# Substitutions in a minibinder against a tetratricopeptide repeat protein

The target is a tetratricopeptide repeat domain protein from Bacteroidota.

Target sequence: MRELQQRVEAFPEDPFWPHALGLELMSQERWEEAEAAFREALRRDPRHHPTHYQLGILYEKLGREAEAIAILREGMHLAEDARDLALLRDFRSKLVLYLGLDES

Starting binder sequence: SEEEEKIREVEKFIEEAGKAIEEMEEKLEEIEEKGGEVDDEEIRRFLFEIFQTFFDVLEVYAKVKAEKNPDFEGLLKELYALLKRLARILKRLA

Predicted starting complex, target first:
Amino acid sequence: MRELQQRVEAFPEDPFWPHALGLELMSQERWEEAEAAFREALRRDPRHHPTHYQLGILYEKLGREAEAIAILREGMHLAEDARDLALLRDFRSKLVLYLGLDES
Amino acid sequence: SEEEEKIREVEKFIEEAGKAIEEMEEKLEEIEEKGGEVDDEEIRRFLFEIFQTFFDVLEVYAKVKAEKNPDFEGLLKELYALLKRLARILKRLA
Repeated sequence: MRELQQRVEAFPEDPFWPHALGLELMSQERWEEAEAAFREALRRDPRHHPTHYQLGILYEKLGREAEAIAILREGMHLAEDARDLALLRDFRSKLVLYLGLDES
Repeated sequence: SEEEEKIREVEKFIEEAGKAIEEMEEKLEEIEEKGGEVDDEEIRRFLFEIFQTFFDVLEVYAKVKAEKNPDFEGLLKELYALLKRLARILKRLA
């Protein structure tokens, strides 16, 4: 944990470190701190798609369905604004798994 | 009543979304007939269109589910069926 926090501070423009911190906080069930870390990752790079996905999972775990939908929709819109077909295809795969709709 | 108006509002949404999904299913068949001769810009726009509809249906589904009203069970089944059709389109478009 301390090492991740040091990396977040040492590399203030890189979304990777606050995203990684968010994942660690998730594993410790520190939900509010995880949300804050993921939000910092998106502040550094609004197009950091792994963070959009993880925030969606976090909000779903907390029963905050409106917020889960909003962050996933935001990630999808940003990929479209960038005209990034590969990211939209990746988002499709994750969304189907996230919602459990691939079972049929 | 307020409940009856909500049911009619959701039924209207389901009908409109169903028409949009039917058009998407037809477009998917056209793309499949071309065997990949559709350019990336057209695929991207189609994928985005499908996502927009998917999130619209999901939002209504979540709101109706939150009511926890047994009288809405039929609406939830219809909304979920729309989500499954959209997911199937997304899967085939790969």

All structures and binding effects here are computed rather than measured, and only experiments could confirm them.

## 1. E67A

The first candidate replaces E67, a glutamate in the binder's second helix that has no lasting contact with the target. The E67A variant shows essentially unchanged predicted binding.

Alanine makes no lasting contact either. Elsewhere, binder I43 and F55 lose contact with target L85 and F91, respectively, at no apparent cost. The starting design remains the parent sequence, on which the next candidate is built.

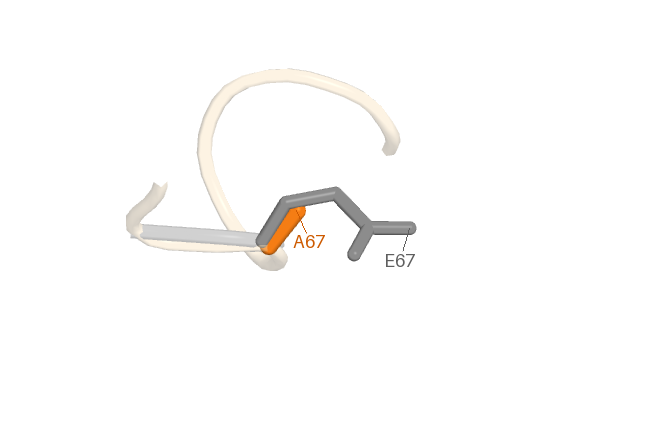
E67A, with no target residue near enough to draw; close-ups show the old side chain in gray, the new one in orange and any target residues in blue. Dashes in these pictures mark polar contacts in a single prediction; the text counts only contacts that most of the models share.

## 2. L58Q

Binder L58, in helix 2, rests against target I69. What L58Q produces is weaker predicted binding.

Glutamine still reaches target I69, while binder I43 loses contact with target L85. A polar amide is probably a poorer partner than leucine for the hydrocarbon side chain of an isoleucine. The parent sequence keeps L58.

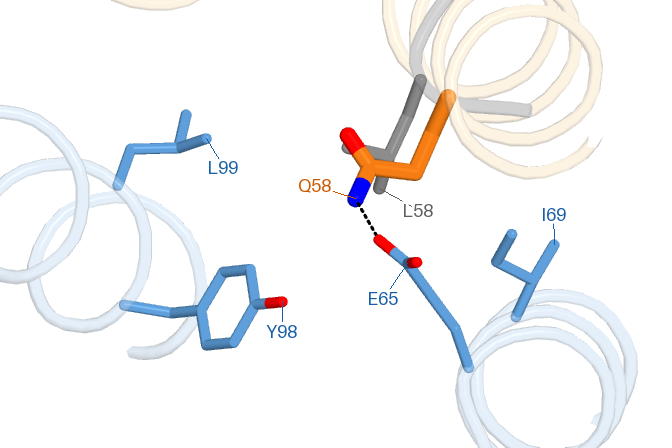
L58Q with target E65, I69, Y98 and L99.

## 3. F55I

Binder F55, in helix 2, lies against target L72, R73, M76, F91 and L95, and shares a backbone hydrogen bond with R73. Relative to the parent sequence, F55I is predicted to disfavor complex formation.

Isoleucine retains only the packing against target L72 and R73. The smaller, branched side chain apparently cannot span the largely hydrophobic patch that the ring covers, and F55 stays.

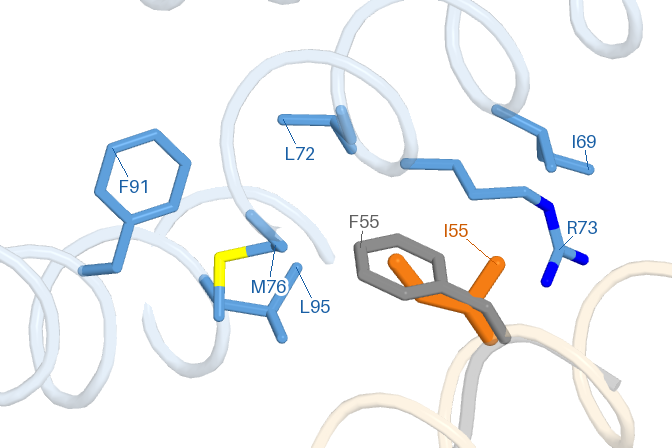
F55I with target I69, L72, R73, M76, F91 and L95.

## 4. E49Q

This substitution removes the charge from binder E49, a helix 2 residue without a persistent target partner. With E49Q, the complex is expected to form about as readily as before.

Glutamine finds no partner either, suggesting that this charge matters little to the interface. The substitution is not kept.

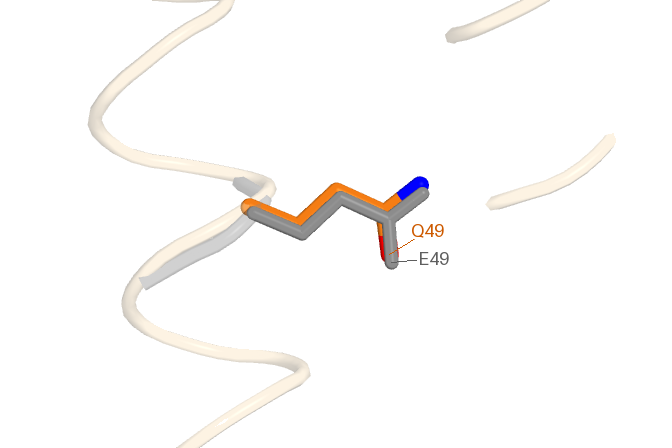
E49Q, with no target residue close enough to show.

## 5. A94S

The binder's last residue, A94, sits in a loop and only grazes target R92. It is changed to serine, and the computed outcome for binding is no appreciable change.

Serine brushes target R89 and R92, but its hydroxyl seems to gain no firm interaction. The parent sequence stays as it is.

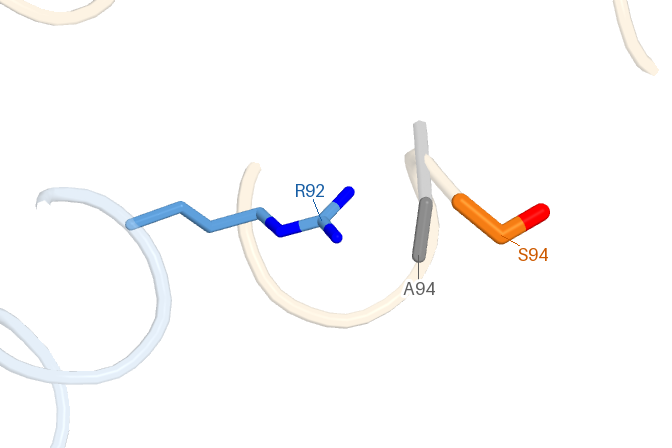
A94S beside target R92.

## 6. A94P

The same terminal alanine, with its marginal contact to target R92, now becomes proline. The A94P variant shows better predicted binding.

P94 makes a backbone hydrogen bond with target R89. Proline's ring restricts the backbone, so it may hold the end of the chain in a position suited to this bond, as alanine and serine may not. A94P enters the parent sequence.

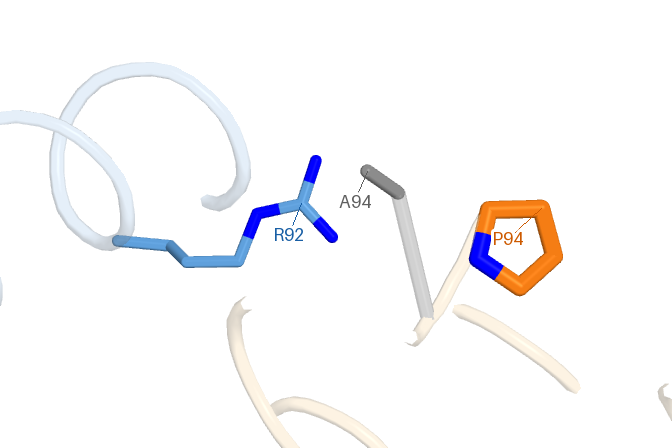
A94P beside target R92.

## 7. Q52E and F54L

Two helix 2 residues change together: Q52, which lightly touches target R73, M76 and H77, and F54, which lies against target L95, L99 and L101. What the pair produces is tighter predicted binding.

E52 forms a salt bridge with target R73, and both hydrogen-bonds to and rests against target H77. L54 keeps target L95 and L99 but gives up L101. Nearby, binder E59 gains contact with target I69, and binder F55 loses its backbone hydrogen bond.

Placing a negative charge beside an arginine is a plausible source of the gain, although neither substitution is tested alone. Both are carried forward.

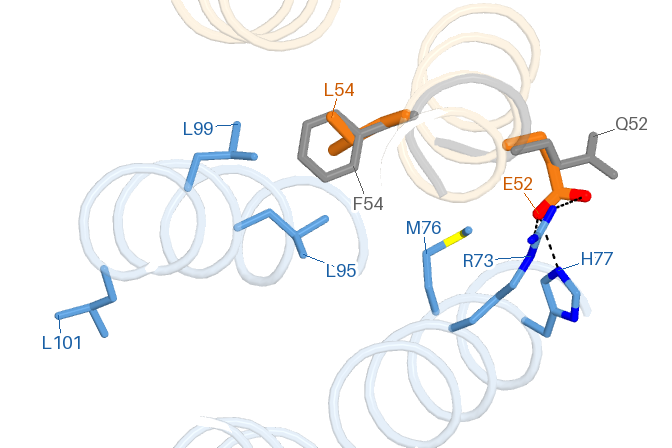
Q52E and F54L with target R73, M76, H77, L95, L99 and L101.

## 8. D40E and F48L

In helix 2, binder D40 touches target L85, and binder F48 covers target M76, H77 and E80. Relative to the parent sequence, D40E with F48L seems to disfavor formation of the modelled complex.

E40 still touches target L85, but L48 no longer reaches target H77. Binder L90 also loses a backbone hydrogen bond to target R92, and added contacts at binder E52 and F55 do not compensate. Losing the broad aromatic ring may be the cost, though D40E could contribute. Neither is kept.

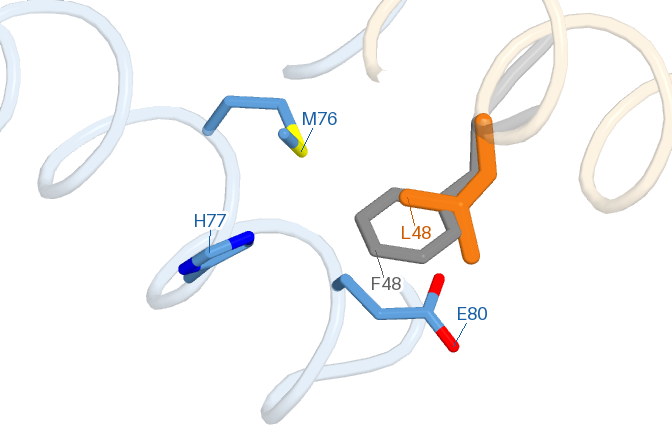
F48L with target M76, H77 and E80.

## 9. E16K and L93I

Binder E16, in helix 1, has no regular target contact, while L93, in the terminal loop, has a backbone hydrogen bond to target R92. With E16K and L93I, the complex is predicted to form about as readily as before.

K16 remains without a partner, I93 preserves the bond, and binder F55 picks up target F91. The charge reversal probably lies too far from the interface to matter. The parent sequence is unchanged.

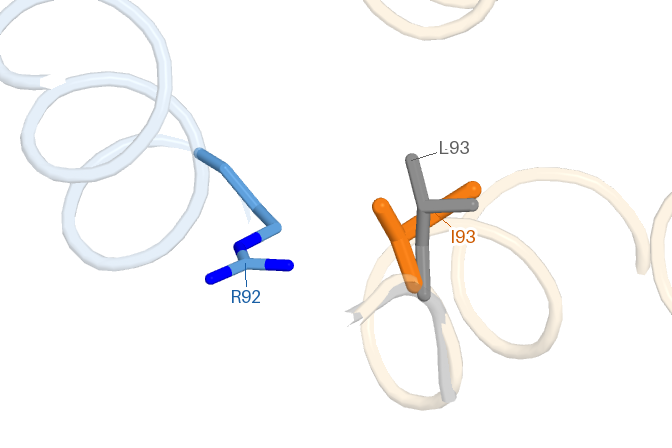
L93I beside target R92.

## 10. L93I

Binder L93, with its backbone bond to target R92, is now changed to isoleucine on its own. The computed outcome for binding is again no real change.

The bond persists, and binder F55 again reaches target F91. A main-chain interaction can plausibly tolerate either of these similar side chains. Comparison with the previous candidate also suggests that E16K is neutral. L93 stays.

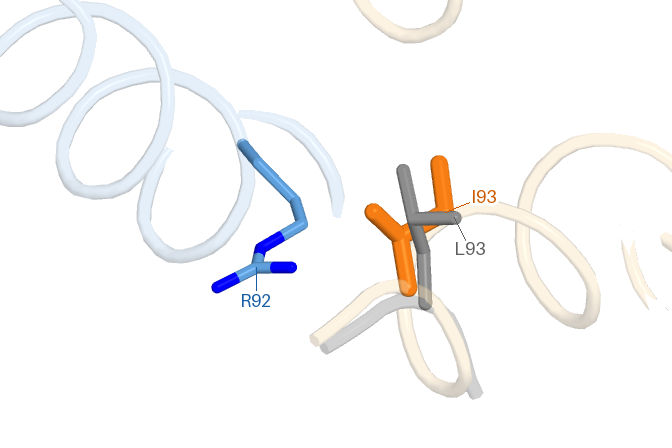
L93I, as a single substitution, beside target R92.

## 11. E52Q and D56N

Binder E52 and D56, in helix 2, both form salt bridges with target R73, and E52 also engages target H77. The variant with both acids turned into amides shows poorer predicted binding.

Q52 only skims target R73 and M76, while N56 holds R73 by a hydrogen bond. Binder F55 regains its backbone bond, but binder L54 loses target L95. Because the amides are close to the acids in size, lost charge is the likely explanation, though the share of each position is unknown. Both acids are retained.

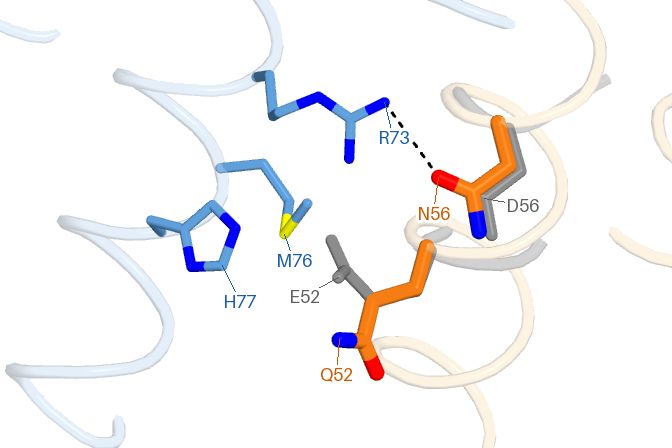
E52Q and D56N with target R73, M76 and H77.

## 12. L58I and E59D

In the parent sequence's second helix, L58 contacts target I69 and L99, while E59 touches I69 and forms a salt bridge with target R73. What L58I and E59D produce together is weaker predicted binding.

I58 keeps only target I69, and D59 has no stable contact. Even conservative substitutions alter reach: aspartate is one carbon shorter than glutamate, and isoleucine branches closer to the backbone than leucine. Either could explain the decline, and neither is adopted.

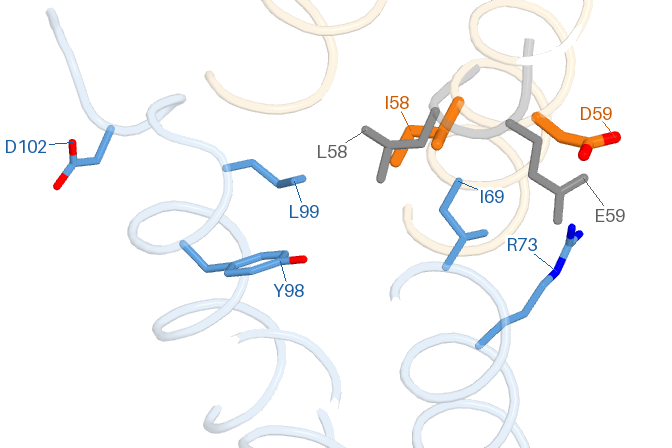
L58I and E59D with target I69, R73, Y98, L99 and D102.

## 13. E52K and Y61I

This candidate reverses the charge of binder E52, the partner of target R73 and H77, and replaces Y61, a helix 2 residue with no sustained target contact. Relative to the parent sequence, the pair is predicted to disfavor complex formation.

K52 makes only glancing contact with target R73 and M76, and I61 has no steady partner. Binder F55 gains contacts, while binder E59 loses target I69. Lysine cannot replace the salt bridge and may be repelled by the arginine, although an effect of Y61I cannot be excluded. Both substitutions are dropped.

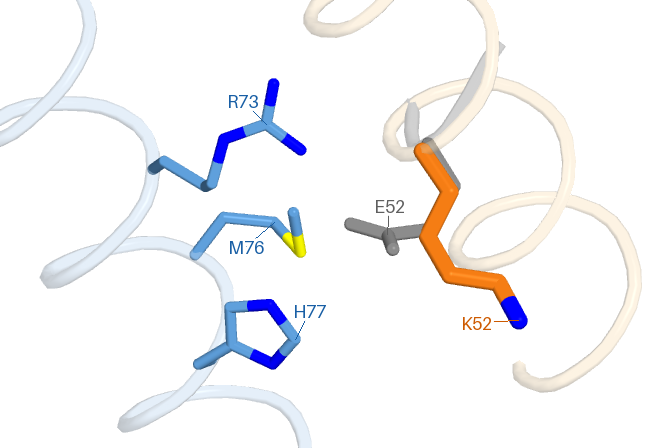
E52K with target R73, M76 and H77.

## 14. E52I and L83M

Here binder E52, bonded to target R73 and H77, becomes hydrophobic, and L83, a helix 3 residue with no lasting target contact, becomes methionine. With E52I and L83M, the complex is expected to form less readily.

I52 merely brushes target R73, M76 and H77, and M83 grazes target L101. Binder F55 recovers its backbone bond as binder E59 loses target I69. Candidates replacing E52 with glutamine, lysine or isoleucine all fare worse, which points to a need for the acid, though each carries a second substitution. The parent sequence stands.

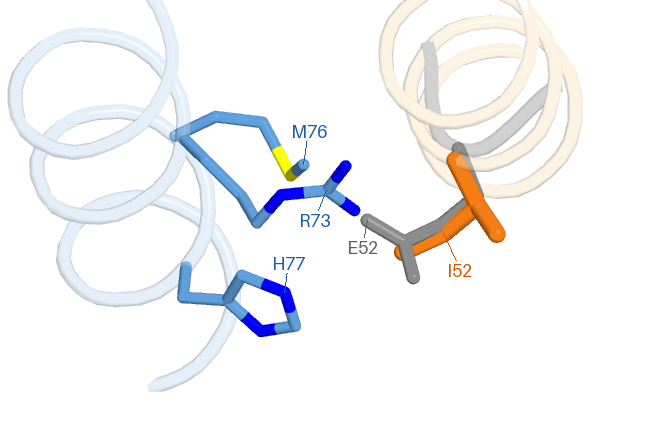
E52I with target R73, M76 and H77.

## 15. L47V and L90I

Binder L47, in helix 2, nestles against target L88, R89 and R92. Binder L90, in helix 3, meets that same R92 through packing and a backbone hydrogen bond. They are changed to valine and isoleucine, respectively, and the predicted outcome for binding is a large decline.

V47 scarcely reaches target L88. I90 touches target R92 and V96 but lacks the hydrogen bond. Binder L93 gains packing against target R92, and binder L54 loses target L95. The shorter valine probably leaves a gap, and both new side chains branch near the backbone, which helices tend to accommodate less well than leucine. The two effects cannot be separated, and both leucines stay.

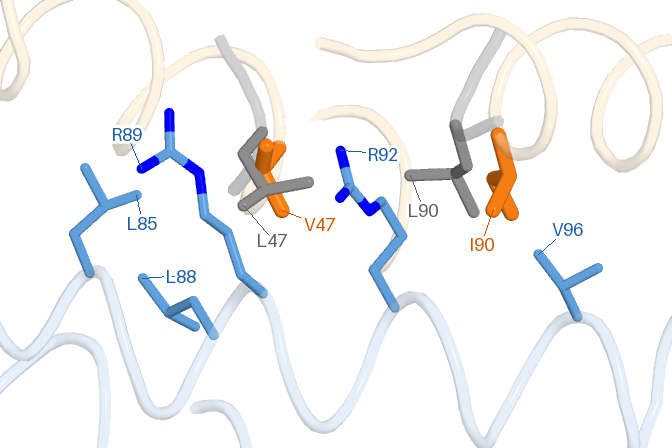
L47V and L90I with target L85, L88, R89, R92 and V96.

## 16. F51A

Binder F51, in helix 2, contacts target M76, L88, F91, R92 and L95. The F51A variant shows roughly unchanged predicted binding.

Alanine just skims target M76, and binder F48 loses its own contact with that methionine. The contacts do not explain why so much packing can go at so little cost. The parent sequence is retained.

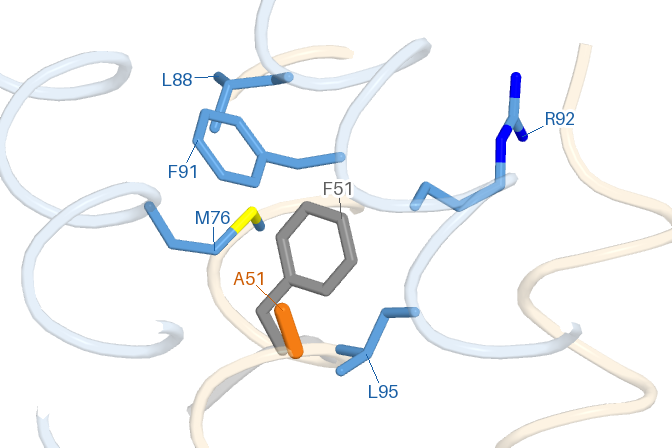
F51A with target M76, L88, F91, R92 and L95.

## 17. F51S and Y61R

Binder F51, whose ring lies among target M76, L88, F91, R92 and L95, becomes serine, and binder Y61, which has no steady partner, becomes arginine. What these substitutions produce is tighter predicted binding.

S51 rests against target M76, while R61 forms salt bridges with target E65 and D102. Since shrinking position 51 to alanine is about neutral, the new charge pairs are the likelier source of the gain, but serine's contribution is not isolated. Both substitutions are kept.

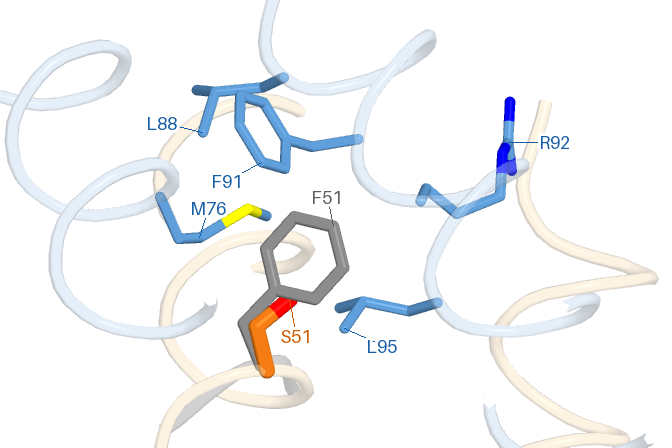
F51S with target M76, L88, F91, R92 and L95.

## The resulting design

Candidate 17 is the best overall. It carries F51S, Q52E, F54L, Y61R and A94P, and its predicted binding is far better than that of the starting design, with a confidently modelled interface.

Final binder sequence: SEEEEKIREVEKFIEEAGKAIEEMEEKLEEIEEKGGEVDDEEIRRFLFEISETLFDVLEVRAKVKAEKNPDFEGLLKELYALLKRLARILKRLP

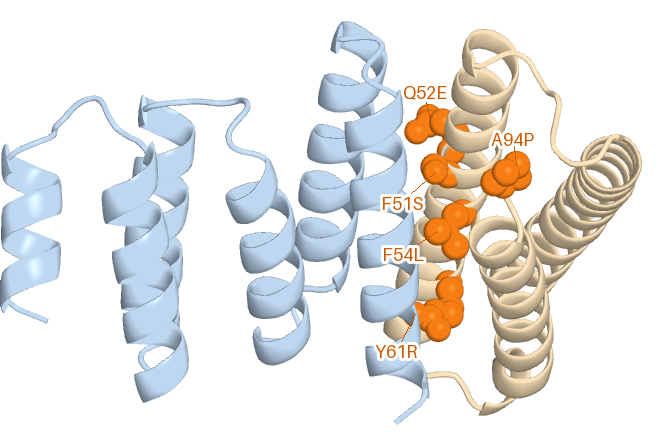
The whole final complex, with the target in pale blue, the binder in pale orange and the side chains that differ from the start as orange spheres.

## What this target wants from a binder

The predictions favor an interface carried mainly by binder helix 2. Its hydrophobic side chains include F55 against target L72, M76 and L95, and L58 against target I69. Paired substitutions also support keeping binder L47 against target L88, R89 and R92, and binder F48 across target M76, H77 and E80. Bulk is not needed everywhere: binder position 51 accepts a small residue, and position 54 accepts leucine.

Around this packing, the predictions favor complementary charges. Binder E52, D56 and E59 gather around target R73, with E52 also bonding to target H77, and binder R61 pairs with target E65 and D102. Binder R44 and K65 add salt bridges to target E80 and E65, respectively, though neither position is varied. At the binder's C-terminal end, the favored design has L90 and L93 making backbone hydrogen bonds to target R92, and P94 making one to target R89.

The modelled results argue against removing or shortening the acids facing target R73, making binder position 58 polar, or trading the ring at 55 for a smaller side chain. The same may hold for the ring at 48, and replacing binder L47 and L90 together with valine and isoleucine is the costliest change. The substitutions tried at binder positions 16, 49, 67 and 93 make little predicted difference.